The target was an alpha-D-phosphohexomutase alpha/beta/alpha domain-containing protein from bacteria.

Target sequence: MNYLEKYHFWLENEYFDEKAKAELCALTGNEEEIKDRFYKNLQFGTGGLRGKIGMGTNRMNIYTVSRATQGLADYLIEKAREQQDSQQYLNRGVVIAYDCRHKSREFAETTALVLNANNIKASFF

Starting minibinder sequence: MSEEEMKEAVEDYKEIIKEAAKRARENEDEEDFGNQILMLLIFLLEMRFGDSPNFEKIVDEFEEVYEEEMKKN

The predicted pose of the binder on its target:
């Protein structure tokens, strides 16, 4: 899918919530911003080490965080199969460094929910 | 939170990053996985340590671990 097809997919699919759709709808007519948000997936080393917050495949949001977290979960499940006790490995978990004062609490919660849904412990400190 | 606890989390994350880079090096179809894992792990630390004077150094270390593993053959 090209970047316009991805933009319209996010606008039209019921998977994306009303907040996401409102933000993307506000971009109408701003083709350069729409392209920047959707021409690629968020990647290390291009556009900075830390992604910009916002809606789109090339942004940090609950959808891209969820996708990345599922990838981590799949990896940890594969590694667990190499262990003598797979569930003990997954129960060691992933440490989430979270400060309750941080504005991105939603992303930490999303990460924990995705890991827990895959039977992987998420620990905050 | 102690400095020791942060250091342990950073080392755990480096191990995950190294393996993700290895997969990306061995199979181009895994490059999105490697990039996404690196971005996620940096983000998870930034939520608590983004204001730390050492955070940018940690980000540089993660990048170095990833790039060094990508160069192996």
């Amino acid at each position: 899918m090209n970047y316009l097809e991805k933009y319209h997919f996010w606008l039209e699919n019921e998977y994306f919530d009303e907040k996401a759709k409102a933000e993307l709808c506000a971009l109408t007519g701003n083709e350069e911003e729409i392209k920047d948000r959707f021409y690629k997936n968020l990647q290390f080393g291009t556009g900075g080490l830390r992604g910009k917050i916002g809606m789109g495949t090339n942004r940090m949001n609950i959808y891209t965080v969820s996708r990345a977290t599922q990838g981590l979960a799949d990896y940890l499940i594969e590694k667990a199969r190499e262990q003598q006790d797979s569930q003990q490995y997954l129960n060691r978990g992933v440490v989430i460094a979270y400060d309750c004062r941080h504005k991105s609490r939603e992303f930490a919660e999303t990460t924990a929910l995705v890991l827990n849904a895959n039977n992987i412990k998420a620990s905050f400190f | 939170m102690s400095e020791e606890e942060m250091k342990e989390a950073v080392e755990d994350y480096k191990e995950i990053i190294k393996e993700a880079a290895k997969r990306a090096r061995e199979n181009e179809d895994e490059e999105d996985f490697g990039n996404q894992i690196l971005m996620l792990l940096i983000f998870l630390l930034e939520m608590r340590f983004g204001d730390s004077p050492n955070f940018e150094k940690i980000v540089d270390e993660f990048e170095e671990v990833y790039e060094e593993e990508m160069k192996k053959n």

All structures and changes in binding described here were predicted by computation, and none was confirmed by measurement.

The first round introduced M47Q into the binder's second helix, and according to the structural model binding was essentially unaffected. The methionine had rested against S104 and A108 of the target, whereas the glutamine retained only S104. The nonpolar contact with A108 therefore appeared dispensable, and the starting design remained the incumbent.

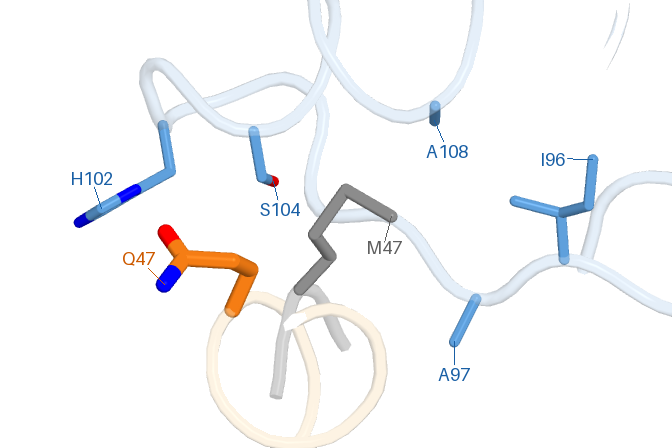
M47Q is shown near the target's S104 and A108, with the old side chain in gray, the new one in orange and target residues in blue. In every panel, a dashed line is a polar contact in that particular model; the text follows the consensus of the predictions, so the two can differ.

When E56D was made in the third helix, predicted affinity was preserved. Aspartate is one carbon shorter than glutamate, yet it formed the same salt bridge with R50 in a target loop. Either acid could evidently reach the arginine, and the incumbent was unchanged.

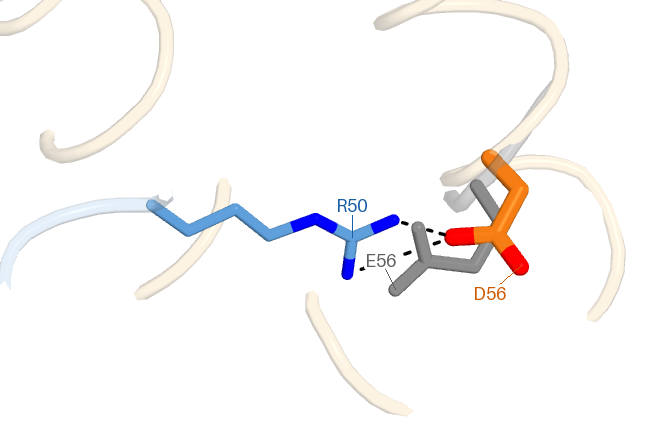
E56D is shown with R50 of the target.

Adding M39F to the second helix was expected to make binding no different. The methionine had touched the target's L42 and M60. The phenylalanine gave up M60 but spread across L42, Q43, F44, L49, R50 and G51, while the binder's V59 lost its contact with the target's L49. The ring may merely have exchanged one set of interactions for another, and it was not retained.

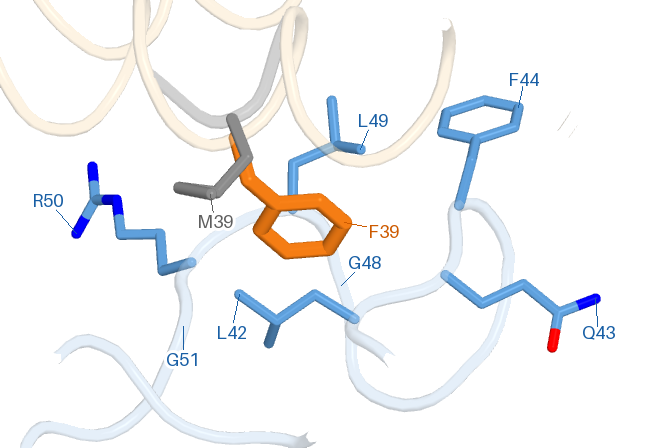
M39F is shown among the target's L42, Q43, F44, L49, R50 and G51.

The D12W mutation, in the first helix, boosted predicted affinity. The aspartate had made no persistent contact, but the tryptophan lay against the target's Y89, R92, G93 and V94, where a helix leads into a strand. Nearby, the binder's Y13 gained contact with the target's V94, and its I16 with the target's L76. The broad indole ring probably covered surface that a short, charged side chain had left unused. This design became the incumbent.

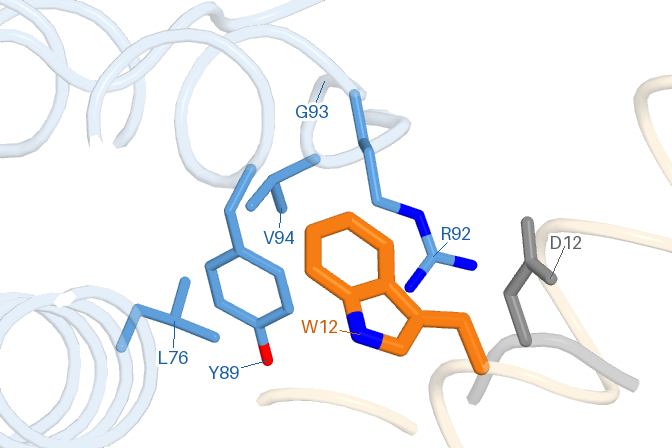
D12W is shown with the target's L76, Y89, R92, G93 and V94.

With D32S, in the second helix, modelled binding weakened. The aspartate had only grazed the target's N41 and Q43, and the serine made no lasting contact. So light a touch explained little, although the carboxylate may have been useful near these polar groups and the target's positively charged R67. The aspartate was kept.

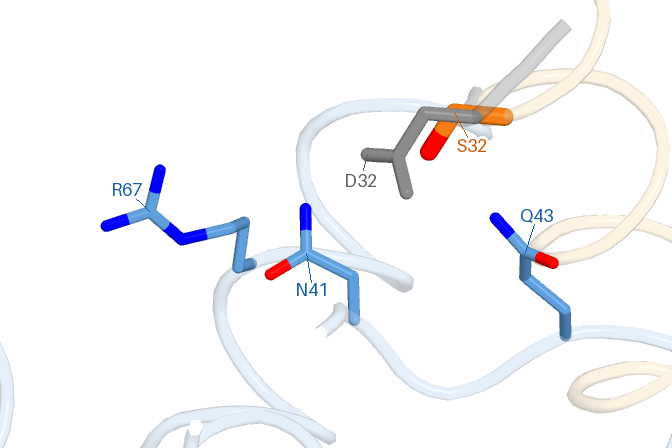
D32S is shown near the target's N41, Q43 and R67.

The next round combined L41Y and L45W in the second helix, and predicted binding deteriorated sharply relative to the incumbent. The leucines had only brushed the target's L72 and A97, respectively. The tyrosine settled against L72, the tryptophan found no stable partner, and the binder's W12 lost the target's Y89 and R92. The added bulk may have disturbed the arrangement of the binder's helices, but the two effects could not be separated. Both mutations were discarded.

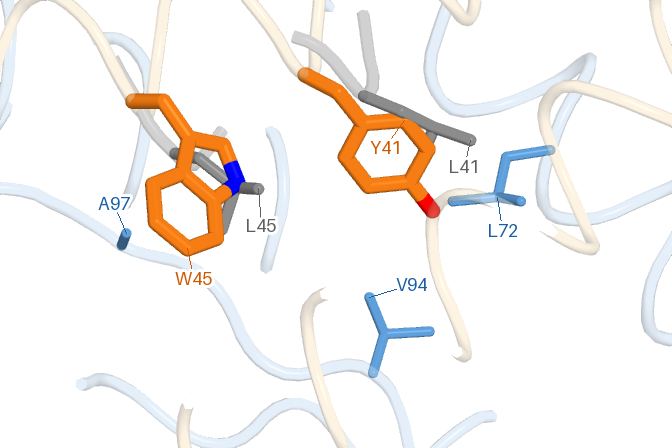
L41Y and L45W are shown with the target's L72, V94 and A97.

According to the structural model, Y13W in the first helix decreased binding. Like the tyrosine, the tryptophan touched the target's V94 and hydrogen-bonded to the backbone of V95, and it also reached L72. However, the binder's adjacent W12 lost the target's Y89 and R92. The larger ring may have displaced its neighbour from a more valuable site, and the tyrosine stayed.

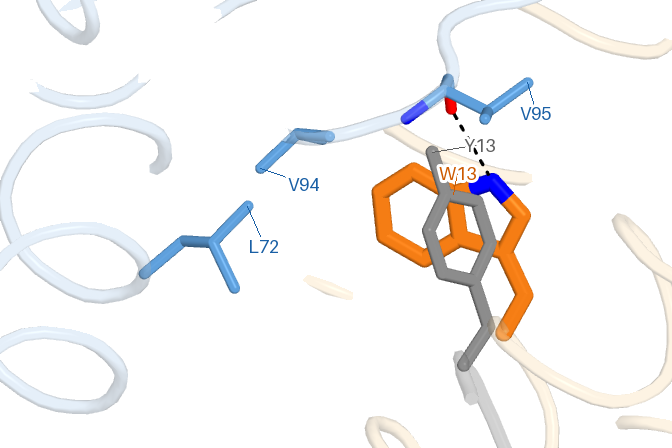
Y13W is shown with the target's L72, V94 and V95.

When I37L was made in the second helix, predicted affinity climbed. Both residues rested against L72 in a target helix, and no contact changed elsewhere, so the contacts did not account for the gain. Leucine generally suits a helix better than the beta-branched isoleucine, which was at most a tentative explanation. I37L joined D12W in the incumbent.

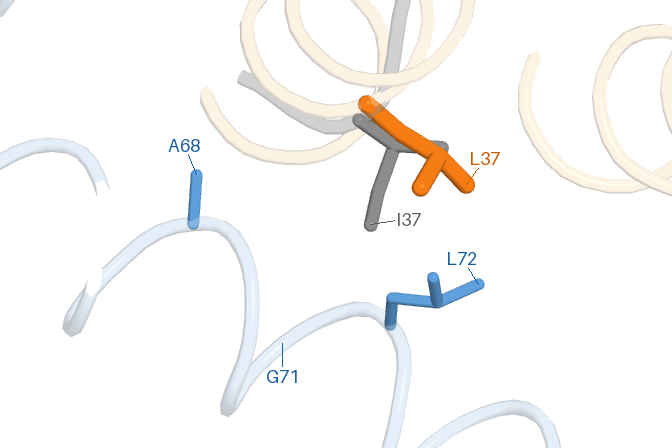
I37L is shown beside the target's A68, G71 and L72.

Introducing F49I into the second helix was expected to make binding much weaker. The phenylalanine had lain against the target's strand residues A97 and F125, whereas the isoleucine engaged neither. The binder's L44 also lost its backbone hydrogen bond with the target's A97 and its contact with T111. The ring's reach and flat face probably helped seat this end of the helix against the strands. The mutation was rejected.

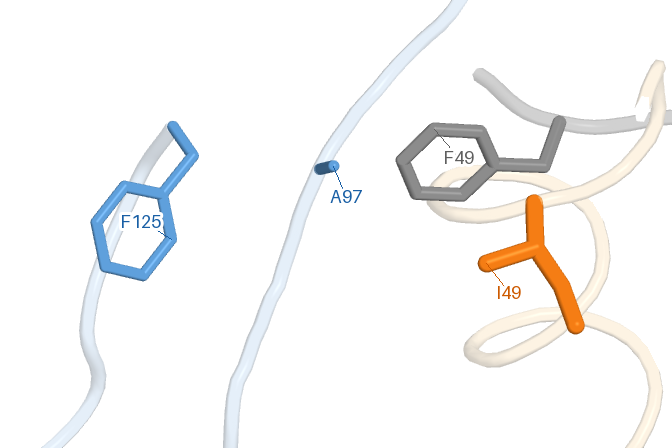
F49I is shown with the target's A97 and F125.

The M47V mutation left predicted affinity about where it was. In the incumbent, the methionine touched the target's Y98, S104 and A108, while the valine instead met the loop residues D99 and H102. The binder's R48 also lost its backbone hydrogen bond with the target's A97, at no evident net cost. As with glutamine, the position seemed tolerant, but there was no gain to carry forward.

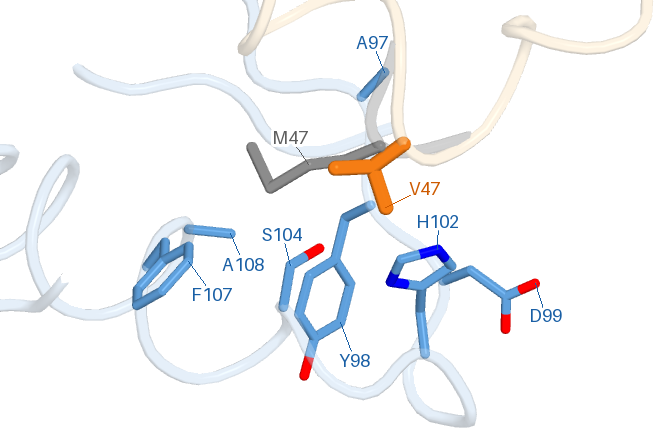
M47V is shown among the target's Y98, D99, H102, S104 and A108.

With E46H and R48Q together in the second helix, modelled binding weakened greatly. The glutamate had formed a salt bridge with the target's R50. The arginine had lain along the target's A97, Y98 and F125, with hydrogen bonds to the backbones of A97 and F125. The mutant could not be placed reliably on the target, so its contacts were unknown. Losing the charge pair, the arginine's long reach, or both could have been responsible, and neither mutation was kept.

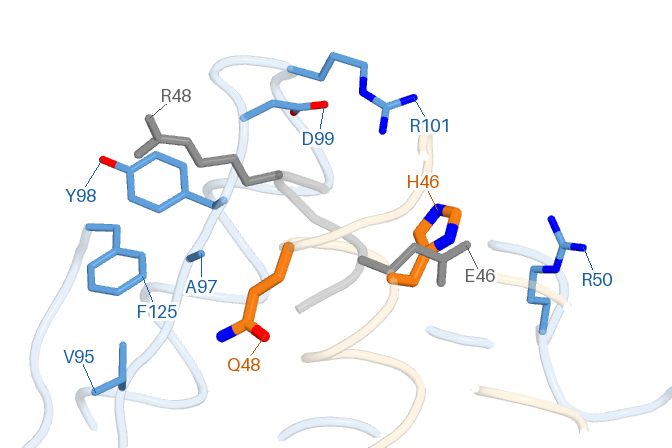
R48Q and E46H are shown with the target's R50, A97, Y98 and F125.

For L41S, predicted binding fell far below that of the incumbent. The serine lost the leucine's marginal contact with the target's L72, which alone seemed too little to explain the decline. The binder's W12, I16 and M39 also lost the target's R92, L76 and L42, respectively. These scattered effects suggested that the leucine supported the binder's own fold, a reading compatible with the earlier result for the pair containing L41Y. The leucine was retained.

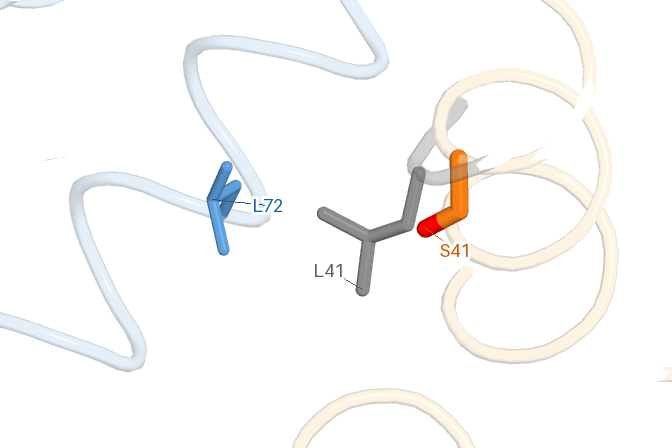
L41S is shown with L72 of the target.

According to the structural model, I16T in the first helix combined with I42W in the second greatly decreased binding. The binder's I16 had occupied a hydrophobic patch formed by the target's L72, Y75 and L76, and its I42 had met the target's F44. No trustworthy arrangement of the mutant complex emerged. Threonine may have been too small and polar for the patch, or tryptophan too large beside the loop, but neither was tested alone. The incumbent stood.

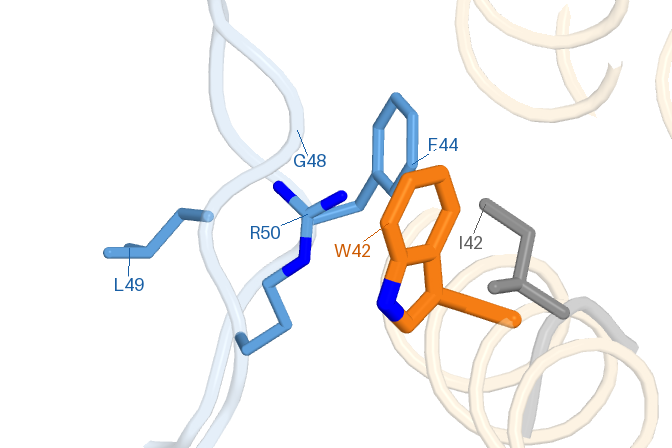
I42W is shown near the target's F44, G48, L49 and R50.

When E19D in the first helix and F43Y in the second were made together, predicted affinity rose. The glutamate had simply leaned on the target's Y75, whereas the aspartate also hydrogen-bonded to it and formed a salt bridge with K79. The tyrosine kept the phenylalanine's contacts with the target's M60 and F107 and added S104. The shorter acid may have positioned its charge better, and the tyrosine's hydroxyl may have suited the polar edge of a hydrophobic site. Neither could be credited individually, and both entered the incumbent.

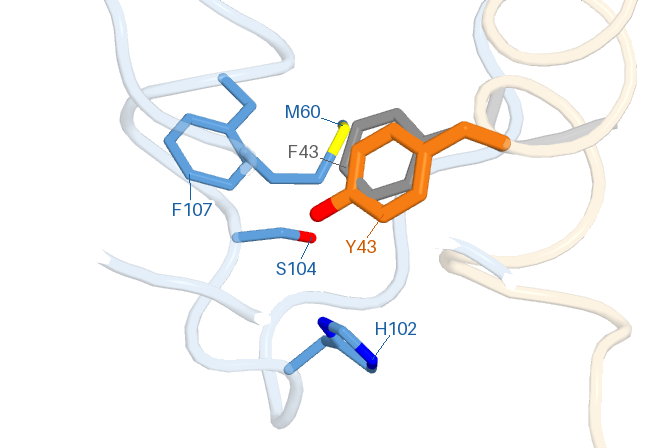
F43Y is shown with the target's M60, H102, S104 and F107.

Adding the reversion L37I was expected to make little difference to binding. Contact with the target's L72 was again unchanged. The earlier advantage of leucine thus appeared either to depend on the surrounding sequence or to be less secure than it first seemed. The incumbent kept its leucine.

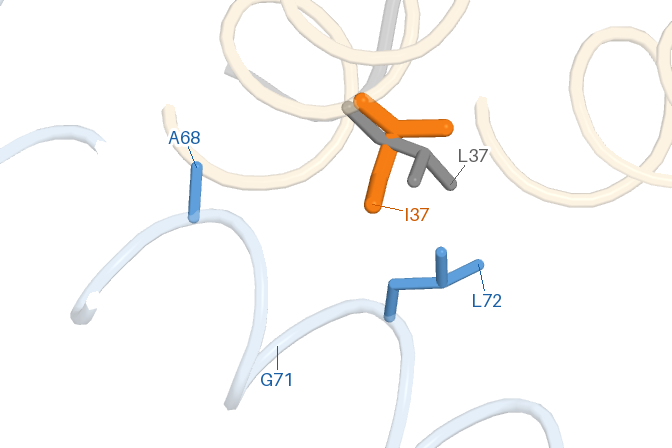
L37I is shown beside the target's A68, G71 and L72.

Pairing A20I in the first helix with M47V compromised predicted affinity. The alanine had made no sustained contact, and the isoleucine only skimmed the target's Y75. The valine lost the target's A108, kept S104 and gained A97, Y98 and D99. Elsewhere, the binder's R23 came close to the like-charged K79 of the target, and the binder's W12 and R48 lost hydrogen bonds to the target's Y89 and A97, respectively. The earlier neutrality of M47V cast suspicion on A20I, although the incumbent had since changed. Neither mutation was adopted.

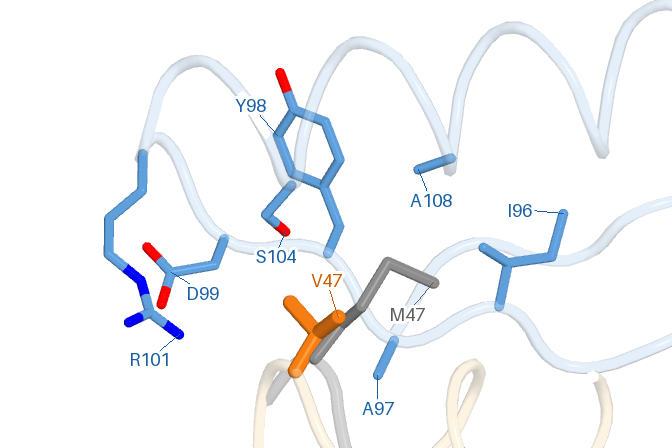
M47V is shown among the target's A97, Y98, D99, S104 and A108.

The best design overall carried D12W, E19D, I37L and F43Y. It was predicted to bind far better than the starting design, and its interface was modelled with confidence.

Final sequence: MSEEEMKEAVEWYKEIIKDAAKRARENEDEEDFGNQLLMLLIYLLEMRFGDSPNFEKIVDEFEEVYEEEMKKN

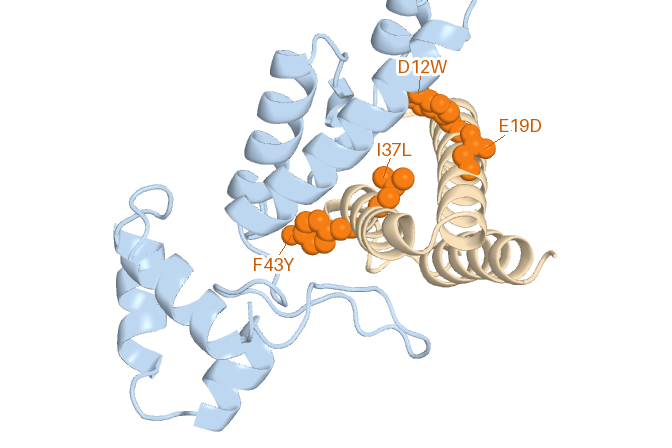
The whole final complex is shown with the target in pale blue, the binder in pale orange and the side chains that differed from the start as orange spheres.

Taken together, the predictions favored a binder with a hydrophobic centre and well-placed aromatic rings. Its I16, L37 and L40 gathered around the target's L72, and its L38, M39 and I42 met the target's F44. The clearest preferences were for tryptophan at binder position 12, against the target's Y89 to V94, for tyrosine at 13, hydrogen-bonded to the backbone of the target's V95, and for phenylalanine at 49, beside the target's A97. Tyrosine at 43, against the target's M60, S104 and F107, was favored jointly with aspartate at 19.

Around this centre, the preferred design offered complementary charges: the binder's D19 faced the target's K79, its R23 faced E78, its D32 faced R67, and its E46 and E56 faced R50. Its R48 lay along the target's A97 to D99 and F125. Binder positions 37, 39, 47 and 56 tolerated the single substitutions tried there. The predictions argued against shrinking the binder's D32, L41 or F49 and against enlarging its Y13. They also disfavored, though only as pairs, adding bulk at 41 and 45, removing the charges at 46 and 48, and combining I16T with I42W or A20I with M47V. Extra contacts alone were not enough, and appeared most useful when they covered unused target surface without dislodging a neighbour.